User: The target is the Tetratrico peptide repeat group 5 domain-containing protein from Alphaproteobacteria.

Target sequence: MRHDPALIVRGQLLGQIEALQAASTTLSRGALCEQLDDIRGFARRYGFDAVEGLASLLESVVAFNGHRQVALTYLSLMREAAEGDPASRESARVYLAAAALRGCR

Starting minibinder: SRLSREAAEALKIAVQFLGPDSDAAKLAIAYFRWREAKADPDSSPEEVERRRREAIAVAERIQRKIGENAAIRLLYEPFGV

This is the structural model for those sequences.
């Protein structure tokens, strides 16, 4: 049976997202953006397009208003996206739209 | 109302990120317009329902593009409340 490196990579990405979820309400805005940048770079390298987009979008939103409850909402979507099929660019755009809609709460 | 302004700003950022001509941006805008009509005491129930149907039509167009996909749940989530 072939070893699937994608499962290892997905597990590492999920771990990063979950760690940030646990810390997001206590981190400074700068520290939050730094960790999002790490997640974004990892997601880009391994083809997790929805996660990359969500991390980029959240960085932009945090830069303008710093709303921590928005961060929790976006991180929840990032976790869901990391568990899904990372190859679909159109589905990645649906996750970004969902983040925008949930941020309008 | 302060949260609503922050939410509208977040929407503008997301639409610029998605590209305003993308179907995903159109969905987000259509949903926002529906919520505006729901909140507006001057909007008729018919106008609210028309905007709801317009937003659903955009969601259906996207669903046809992505087929069987976990993201389909997200297309309809705002309307299932």
């Amino acid at each position: 049976m072939r070893h699937d490196p994608a499962l290892i990579v997905r597990g590492q990405l999920l771990g990063q997202i979950e760690a940030l979820q646990a810390a997001s309400t206590t981190l400074s805005r700068g520290a939050l953006c730094e960790q999002l940048d790490d997640i974004r770079g990892f997601a880009r390298r391994y083809g997790f397009d929805a996660v990359e987009g969500l991390a980029s979008l959240l960085e932009s939103v945090v830069a303008f208003n710093g709303h921590r409850q928005v961060a929790l909402t976006y991180l929840s979507l990032m976790r869901e996206a990391a568990e899904g099929d990372p190859a679909s660019r159109e589905s990645a755009r649906v996750y970004l739209a969902a983040a925008a809609l949930r941020g309008c709460r | 109302s302060r949260l609503s302004r922050e939410a509208a700003e977040a929407l503008k950022i997301a639409v610029q990120f998605l590209g305003p001509d993308s179907d995903a941006a159109k969905l987000a805008i259509a949903y926002f317009r529906w919520r505006e009509a729901k909140a507006d005491p001057d909007s008729s129930p018919e106008e609210v329902e028309r905007r709801r149907r317009e937003a659903i039509a955009v969601a259906e167009r996207i669903q046809r593009k992505i087929g069987e996909n976990a993201a389909i749940r997200l297309l309809y989530e705002p309307f299932g409340v």

Every structure and binding outcome here comes from computation rather than experiment.

Does changing A to Y at position 24 and K to R at position 65 make this binder stickier to the target?

Reply: Yes, it is predicted to be far stickier, and becomes the current lead. In the binder's second helix, A24 only grazes target R93 and A97, whereas Y24 packs against both, plus V94 and E90, and hydrogen-bonds to E90. In the third helix, K65 has no steady partner, while R65 forms a salt bridge with target E90. Filling space and pairing charges may both help.

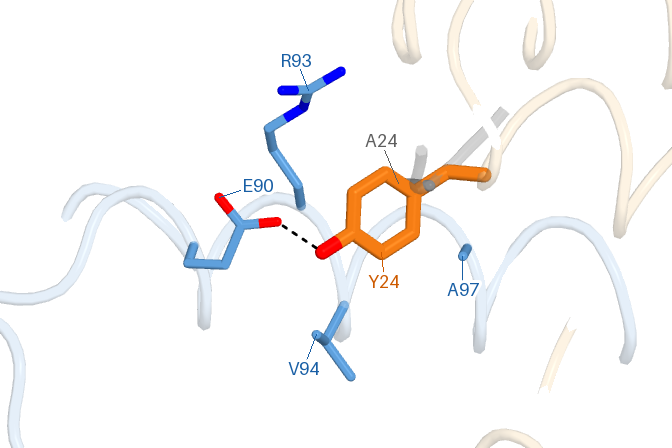
A to Y at position 24 beside target E90, R93, V94 and A97, with the old side chain gray, the new orange and the target blue. These views use one predicted model apiece and draw its polar contacts as dashes; a bond that most other predictions lack is treated as absent in the text.

User: Do I to N at position 13, Y to I at position 31 and L to D at position 74 tend to improve or spoil binding?

Reply: They spoil predicted binding badly, so the lead stands. In the lead, binder I13 rests against target S60 and F64, Y31 against L101 and C104, and L74 against L77, Y95 and A98. The variant cannot be placed reliably on the target. Putting polar or charged groups on largely greasy surfaces is a plausible cause.

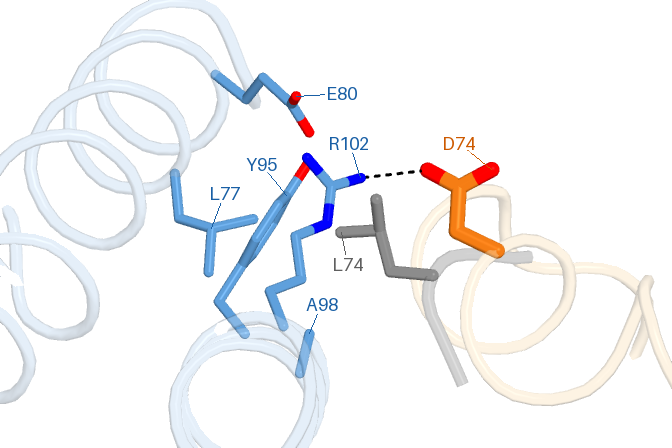
L to D at position 74, with target L77, E80, Y95, A98 and R102.

User: What do I to L at position 13 and L to V at position 27 do to binding?

Reply: They weaken it in the model and are dropped. In the binder's first helix, L13 keeps target S60 and F64 and adds V61. In the second, the shorter V27 hardly reaches target L101, which L27 packs against. Binder L18 also loses a backbone hydrogen bond to target R93. These losses may outweigh the gains.

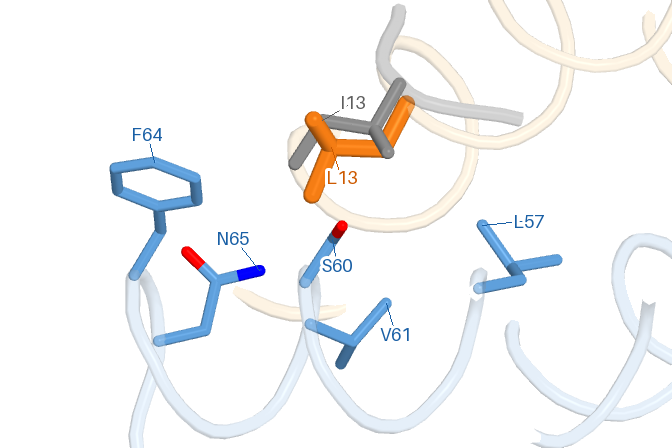
I to L at position 13, with target S60, V61 and F64.

User: With L to W at position 3, F to L at position 32 and L to Y at position 74, does the variant retain less affinity than the current lead?

Reply: Yes, it is predicted to retain far less. Binder W3, in a loop, settles against target C104, but L32 gives up the contact F32 makes there. In the fourth helix, Y74 hydrogen-bonds to target E80 while losing Y95 and the backbone hydrogen bond to R102. The ring may fit this site less well than leucine. The lead is unchanged.

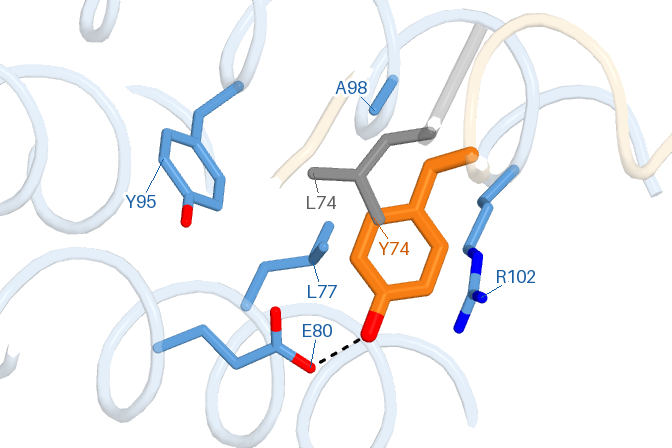
L to Y at position 74, with target L77, E80, Y95, A98 and R102.

User: Assess whether F to Q at position 17 with Y to W at position 31 is likely to gain or lose affinity.

Reply: It is expected to lose a great deal, so neither is kept. Binder F17 covers target S56, L57 and S60, while polar Q17 reaches only L57. Binder W31 keeps target L101 but trades C104 for A97. Reduced nonpolar coverage is a possible cause, and contacts also slip at binder L18, L74 and L75.

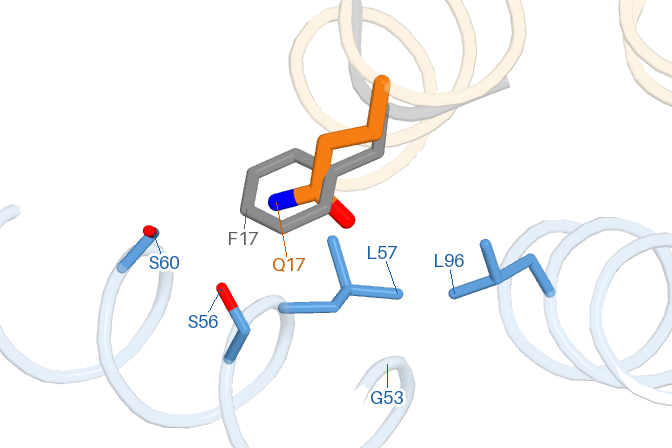
F to Q at position 17, with target S56, L57 and S60.

User: Do A to T at position 10 and Q to R at position 16 make the binder stickier?

Reply: Yes, stickier by prediction, and this variant becomes the current lead. In the first helix, T10 keeps alanine's contact with target V61 and adds a hydrogen bond to H67, while binder A7 gains target C104. Position 16 has no steady partner before or after. The contacts point toward threonine, though neither substitution is tested alone.

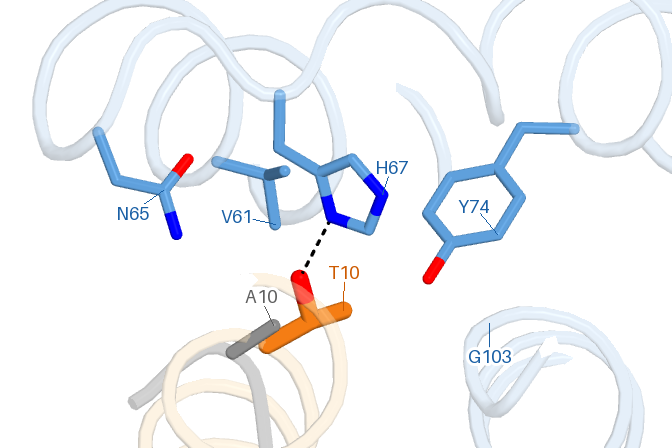
A to T at position 10, with target V61 and H67.

User: Do L to I at position 27 and L to H at position 74 tend to improve or spoil binding?

Reply: They tend to spoil it in the model, and the lead stays. Binder I27 only brushes target L101, much like valine earlier, suggesting that branching near the backbone suits this spot poorly. Binder H74 hydrogen-bonds to target E80 but loses Y95 and the backbone bond to R102. The bond from binder T10 to target H67 also disappears.

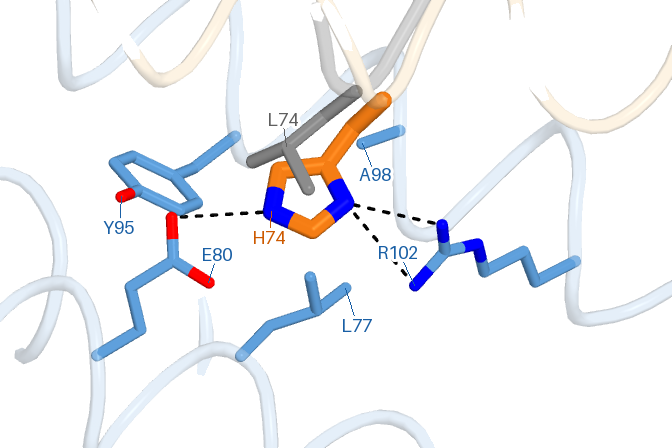
L to H at position 74, with target L77, E80, Y95, A98 and R102.

User: What do L to W at position 18 and I to Y at position 66 do to binding?

Reply: They sharply weaken predicted binding and are discarded. In the lead, binder L18 lies against target L96 and A97, and binder I66 against target E90. The larger rings may crowd that target helix, but the variant has no dependable bound structure to show it.

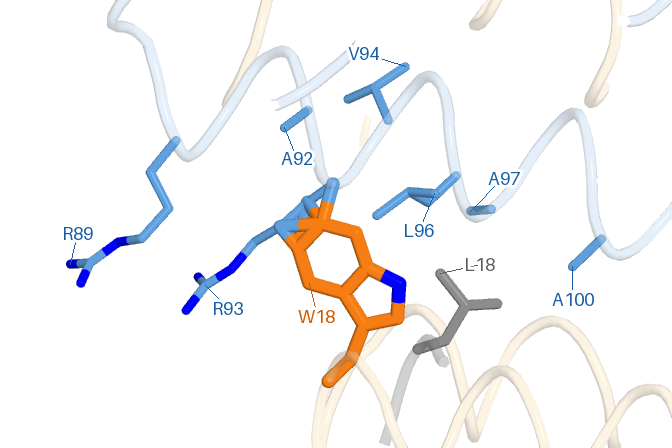
L to W at position 18, with target R93, L96 and A97.

User: With A to Q at position 7, I to L at position 13 and F to L at position 17, does the variant retain less affinity than the current lead?

Reply: Yes, its computed affinity is lower, so the lead holds. Binder Q7 makes hydrogen bonds with target H67 and R105. However, binder I13 and F17 together cover target S56, L57, S60, V61 and F64, while the two leucines reach only L57. The new bonds apparently cannot repay the thinner packing along the first helix.

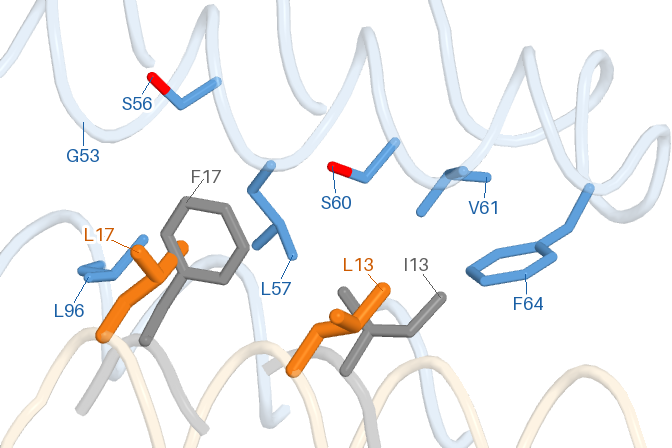
I to L at position 13 and F to L at position 17, with target S56, L57, S60, V61 and F64.

User: Assess whether T to L at position 10 with L to H at position 74 is likely to gain or lose affinity.

Reply: It is predicted to lose affinity and is set aside. Binder L10 still meets target V61 but has no hydroxyl to bond with H67. Binder H74 keeps the backbone bond to target R102 this time, yet again loses Y95. That recurring loss suggests leucine's nonpolar fit matters.

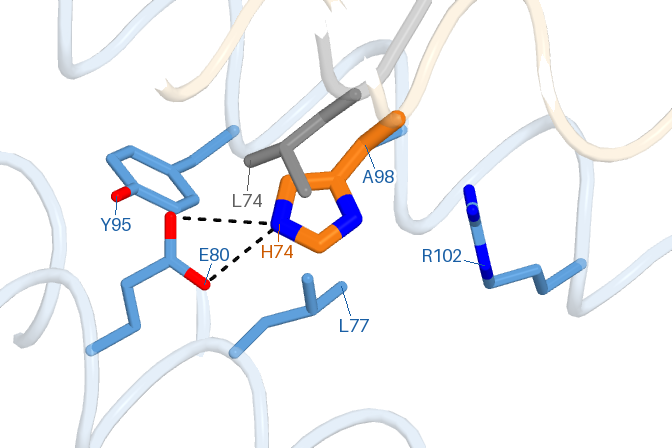
L to H at position 74, with target L77, E80, Y95, A98 and R102.

User: Do L to Y at position 18 and R to Q at position 35 make the binder stickier?

Reply: No, it is modelled as far less sticky, and the lead remains. Binder Y18 hydrogen-bonds to the backbone of target R93 and A97, but binder T10 loses target V61 and H67, and binder A14 loses target A100. The bulkier ring may displace the first helix. Position 35 only skims the target's end with either residue.

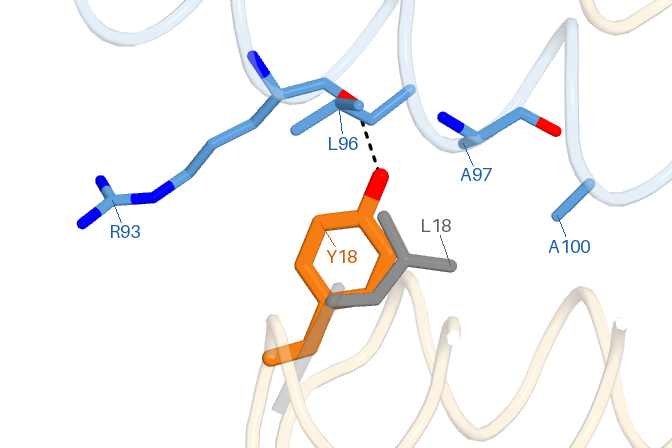
L to Y at position 18, with target R93, L96, A97 and A100.

User: Do T to N at position 10, R to Y at position 65 and N to H at position 69 tend to improve or spoil binding?

Reply: They seem to do neither in the prediction, so the lead is retained. Binder N10 keeps target V61 and bonds to the backbone of G103 instead of to H67. Binder Y65 forfeits the salt bridge with target E90, and loop residue H69 replaces a hydrogen bond to target S91 with packing. Either the effects offset each other or those bonds contribute little.

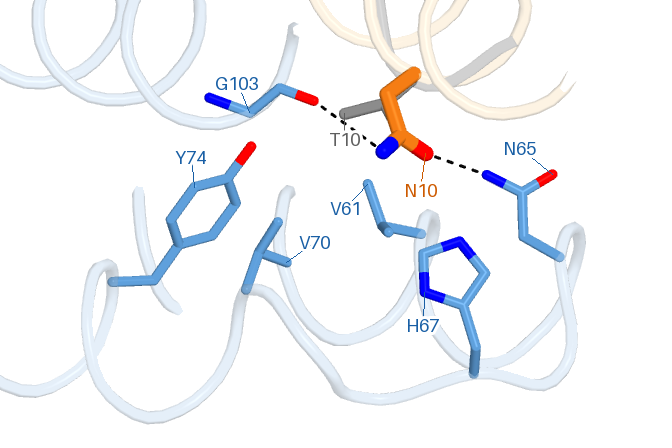
T to N at position 10, with target V61, H67 and G103.

User: What do F to M at position 17, F to Y at position 32 and E to G at position 68 do to binding?

Reply: They strengthen predicted binding, making this the current lead. Flexible M17 keeps target S56 and L57 and exchanges S60 for L96. Where F32 simply touches target C104, Y32 packs against A100 and C104 and hydrogen-bonds to their backbones. Binder S4 and R35 gain bonds to the target's last residues, although T10 loses its bond to target H67. Loop position 68 has no steady contact either way. The credit cannot be divided among the three.

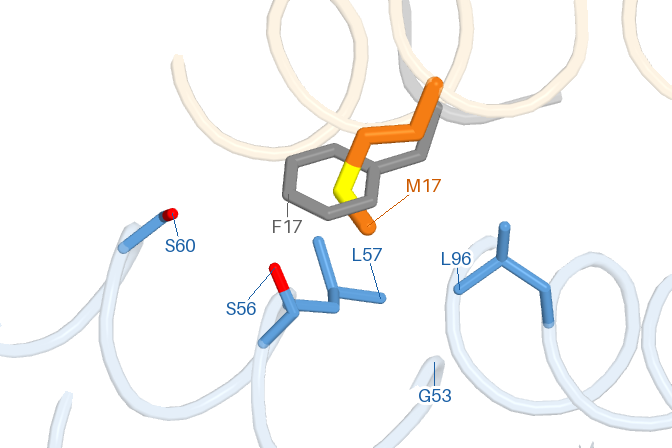
F to M at position 17, with target S56, L57, S60 and L96.

User: With L to Y at position 3 and M to L at position 17, does the variant retain less affinity than the current lead?

Reply: Yes, it is expected to retain less and is not adopted. Binder L17 keeps target L57 and L96 but misses S56, perhaps lacking methionine's reach. Binder Y3 leaves target C104 to bond with the backbone of R105, while binder S4 loses its own bond there and Y32 lets go of target A100.

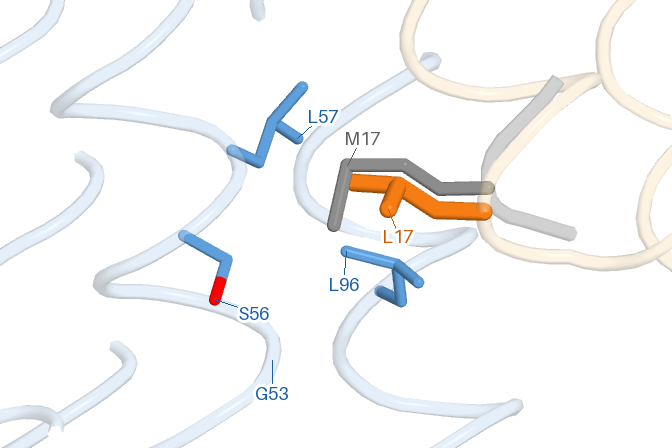
M to L at position 17, with target S56, L57 and L96.

User: Assess whether L to Y at position 75 with E to V at position 77 is likely to gain or lose affinity.

Reply: A large loss is predicted, so the lead stands. In the fourth helix, L75 nestles against target V94, A97 and A98, and E77 forms a salt bridge with target R102. Neither replacement holds a steady contact. Tyrosine is probably too large for that space, and valine has no charge to offer.

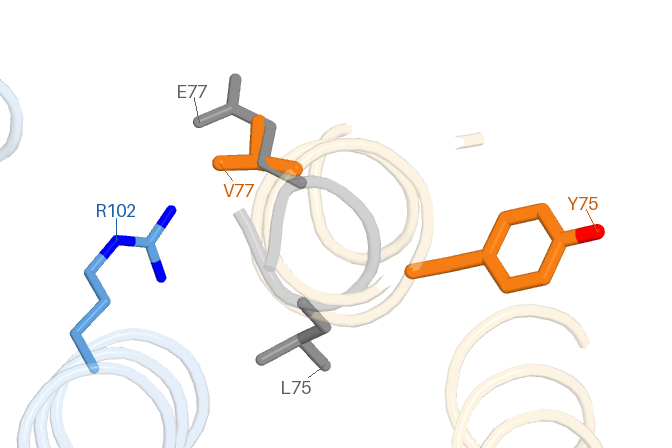
L to Y at position 75 and E to V at position 77 near target R102, with the old binder laid onto the new pose.

User: Do Y to I at position 32, N to H at position 69 and L to W at position 74 make the binder stickier?

Reply: No, it is predicted to be much less sticky, and none is kept. Binder I32 loses all of tyrosine's contacts with target A100 and C104. Binder W74 bonds to target E80 but gives up Y95 and the backbone bond to R102. Binder H69 still bonds to target S91, making the other two the likelier causes.

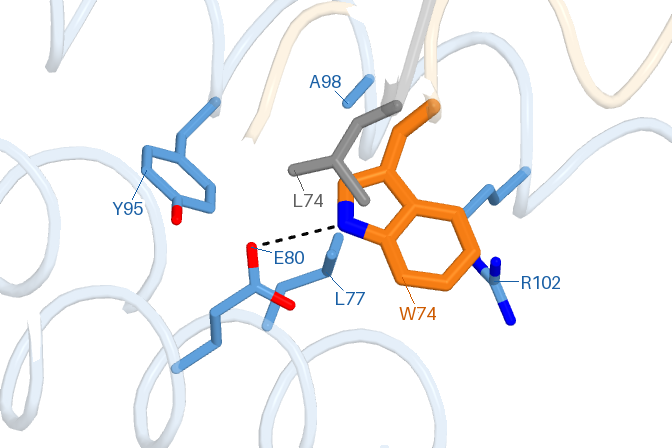
L to W at position 74, with target L77, E80, Y95, A98 and R102.

User: Which design comes out best overall, and what does this target want from a binder?

Reply: The best is the current lead: SRLSREAAETLKIAVRMLGPDSDYAKLAIAYYRWREAKADPDSSPEEVERRRREAIAVAERIQRRIGGNAAIRLLYEPFGV

It carries T10, R16, M17, Y24, Y32, R65 and G68, and is predicted to bind far better than the starting design, with a confidently modelled interface.

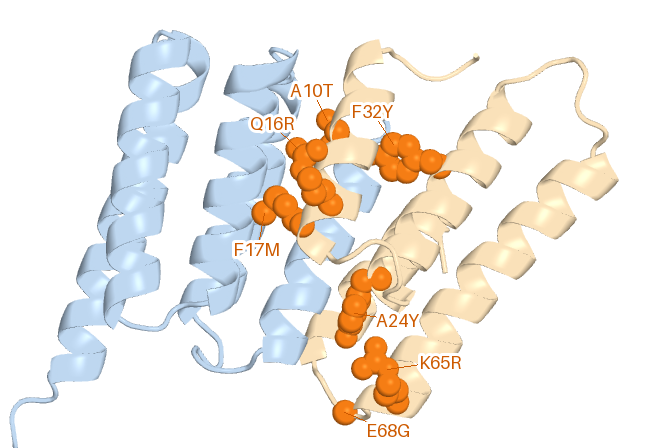
The whole final complex, with the target pale blue, the binder pale orange and the side chains that differ from the start as orange spheres.

The predictions favor close nonpolar packing along the target helix running from E90 to G103. That means leucines at binder positions 18, 27, 74 and 75, along with tyrosines at 24 and 32 that both pack and hydrogen-bond near the ends of that helix. On the target patch from S56 to F64, they favor isoleucine at binder position 13, a long nonpolar side chain such as methionine at 17, and a small polar one at 10. Binder R65, R73 and E77 pair with target E90, E80 and R102, though the first pair appears dispensable in one variant.

They disfavor large rings at 18, 74 and 75, polar residues at 74, valine or isoleucine at 27, leucine or glutamine at 17, and removing the ring at 32. Each preference is inferred from grouped substitutions, but the pattern recurs: a new hydrogen bond tends to accompany better predicted binding only when the surrounding packing survives.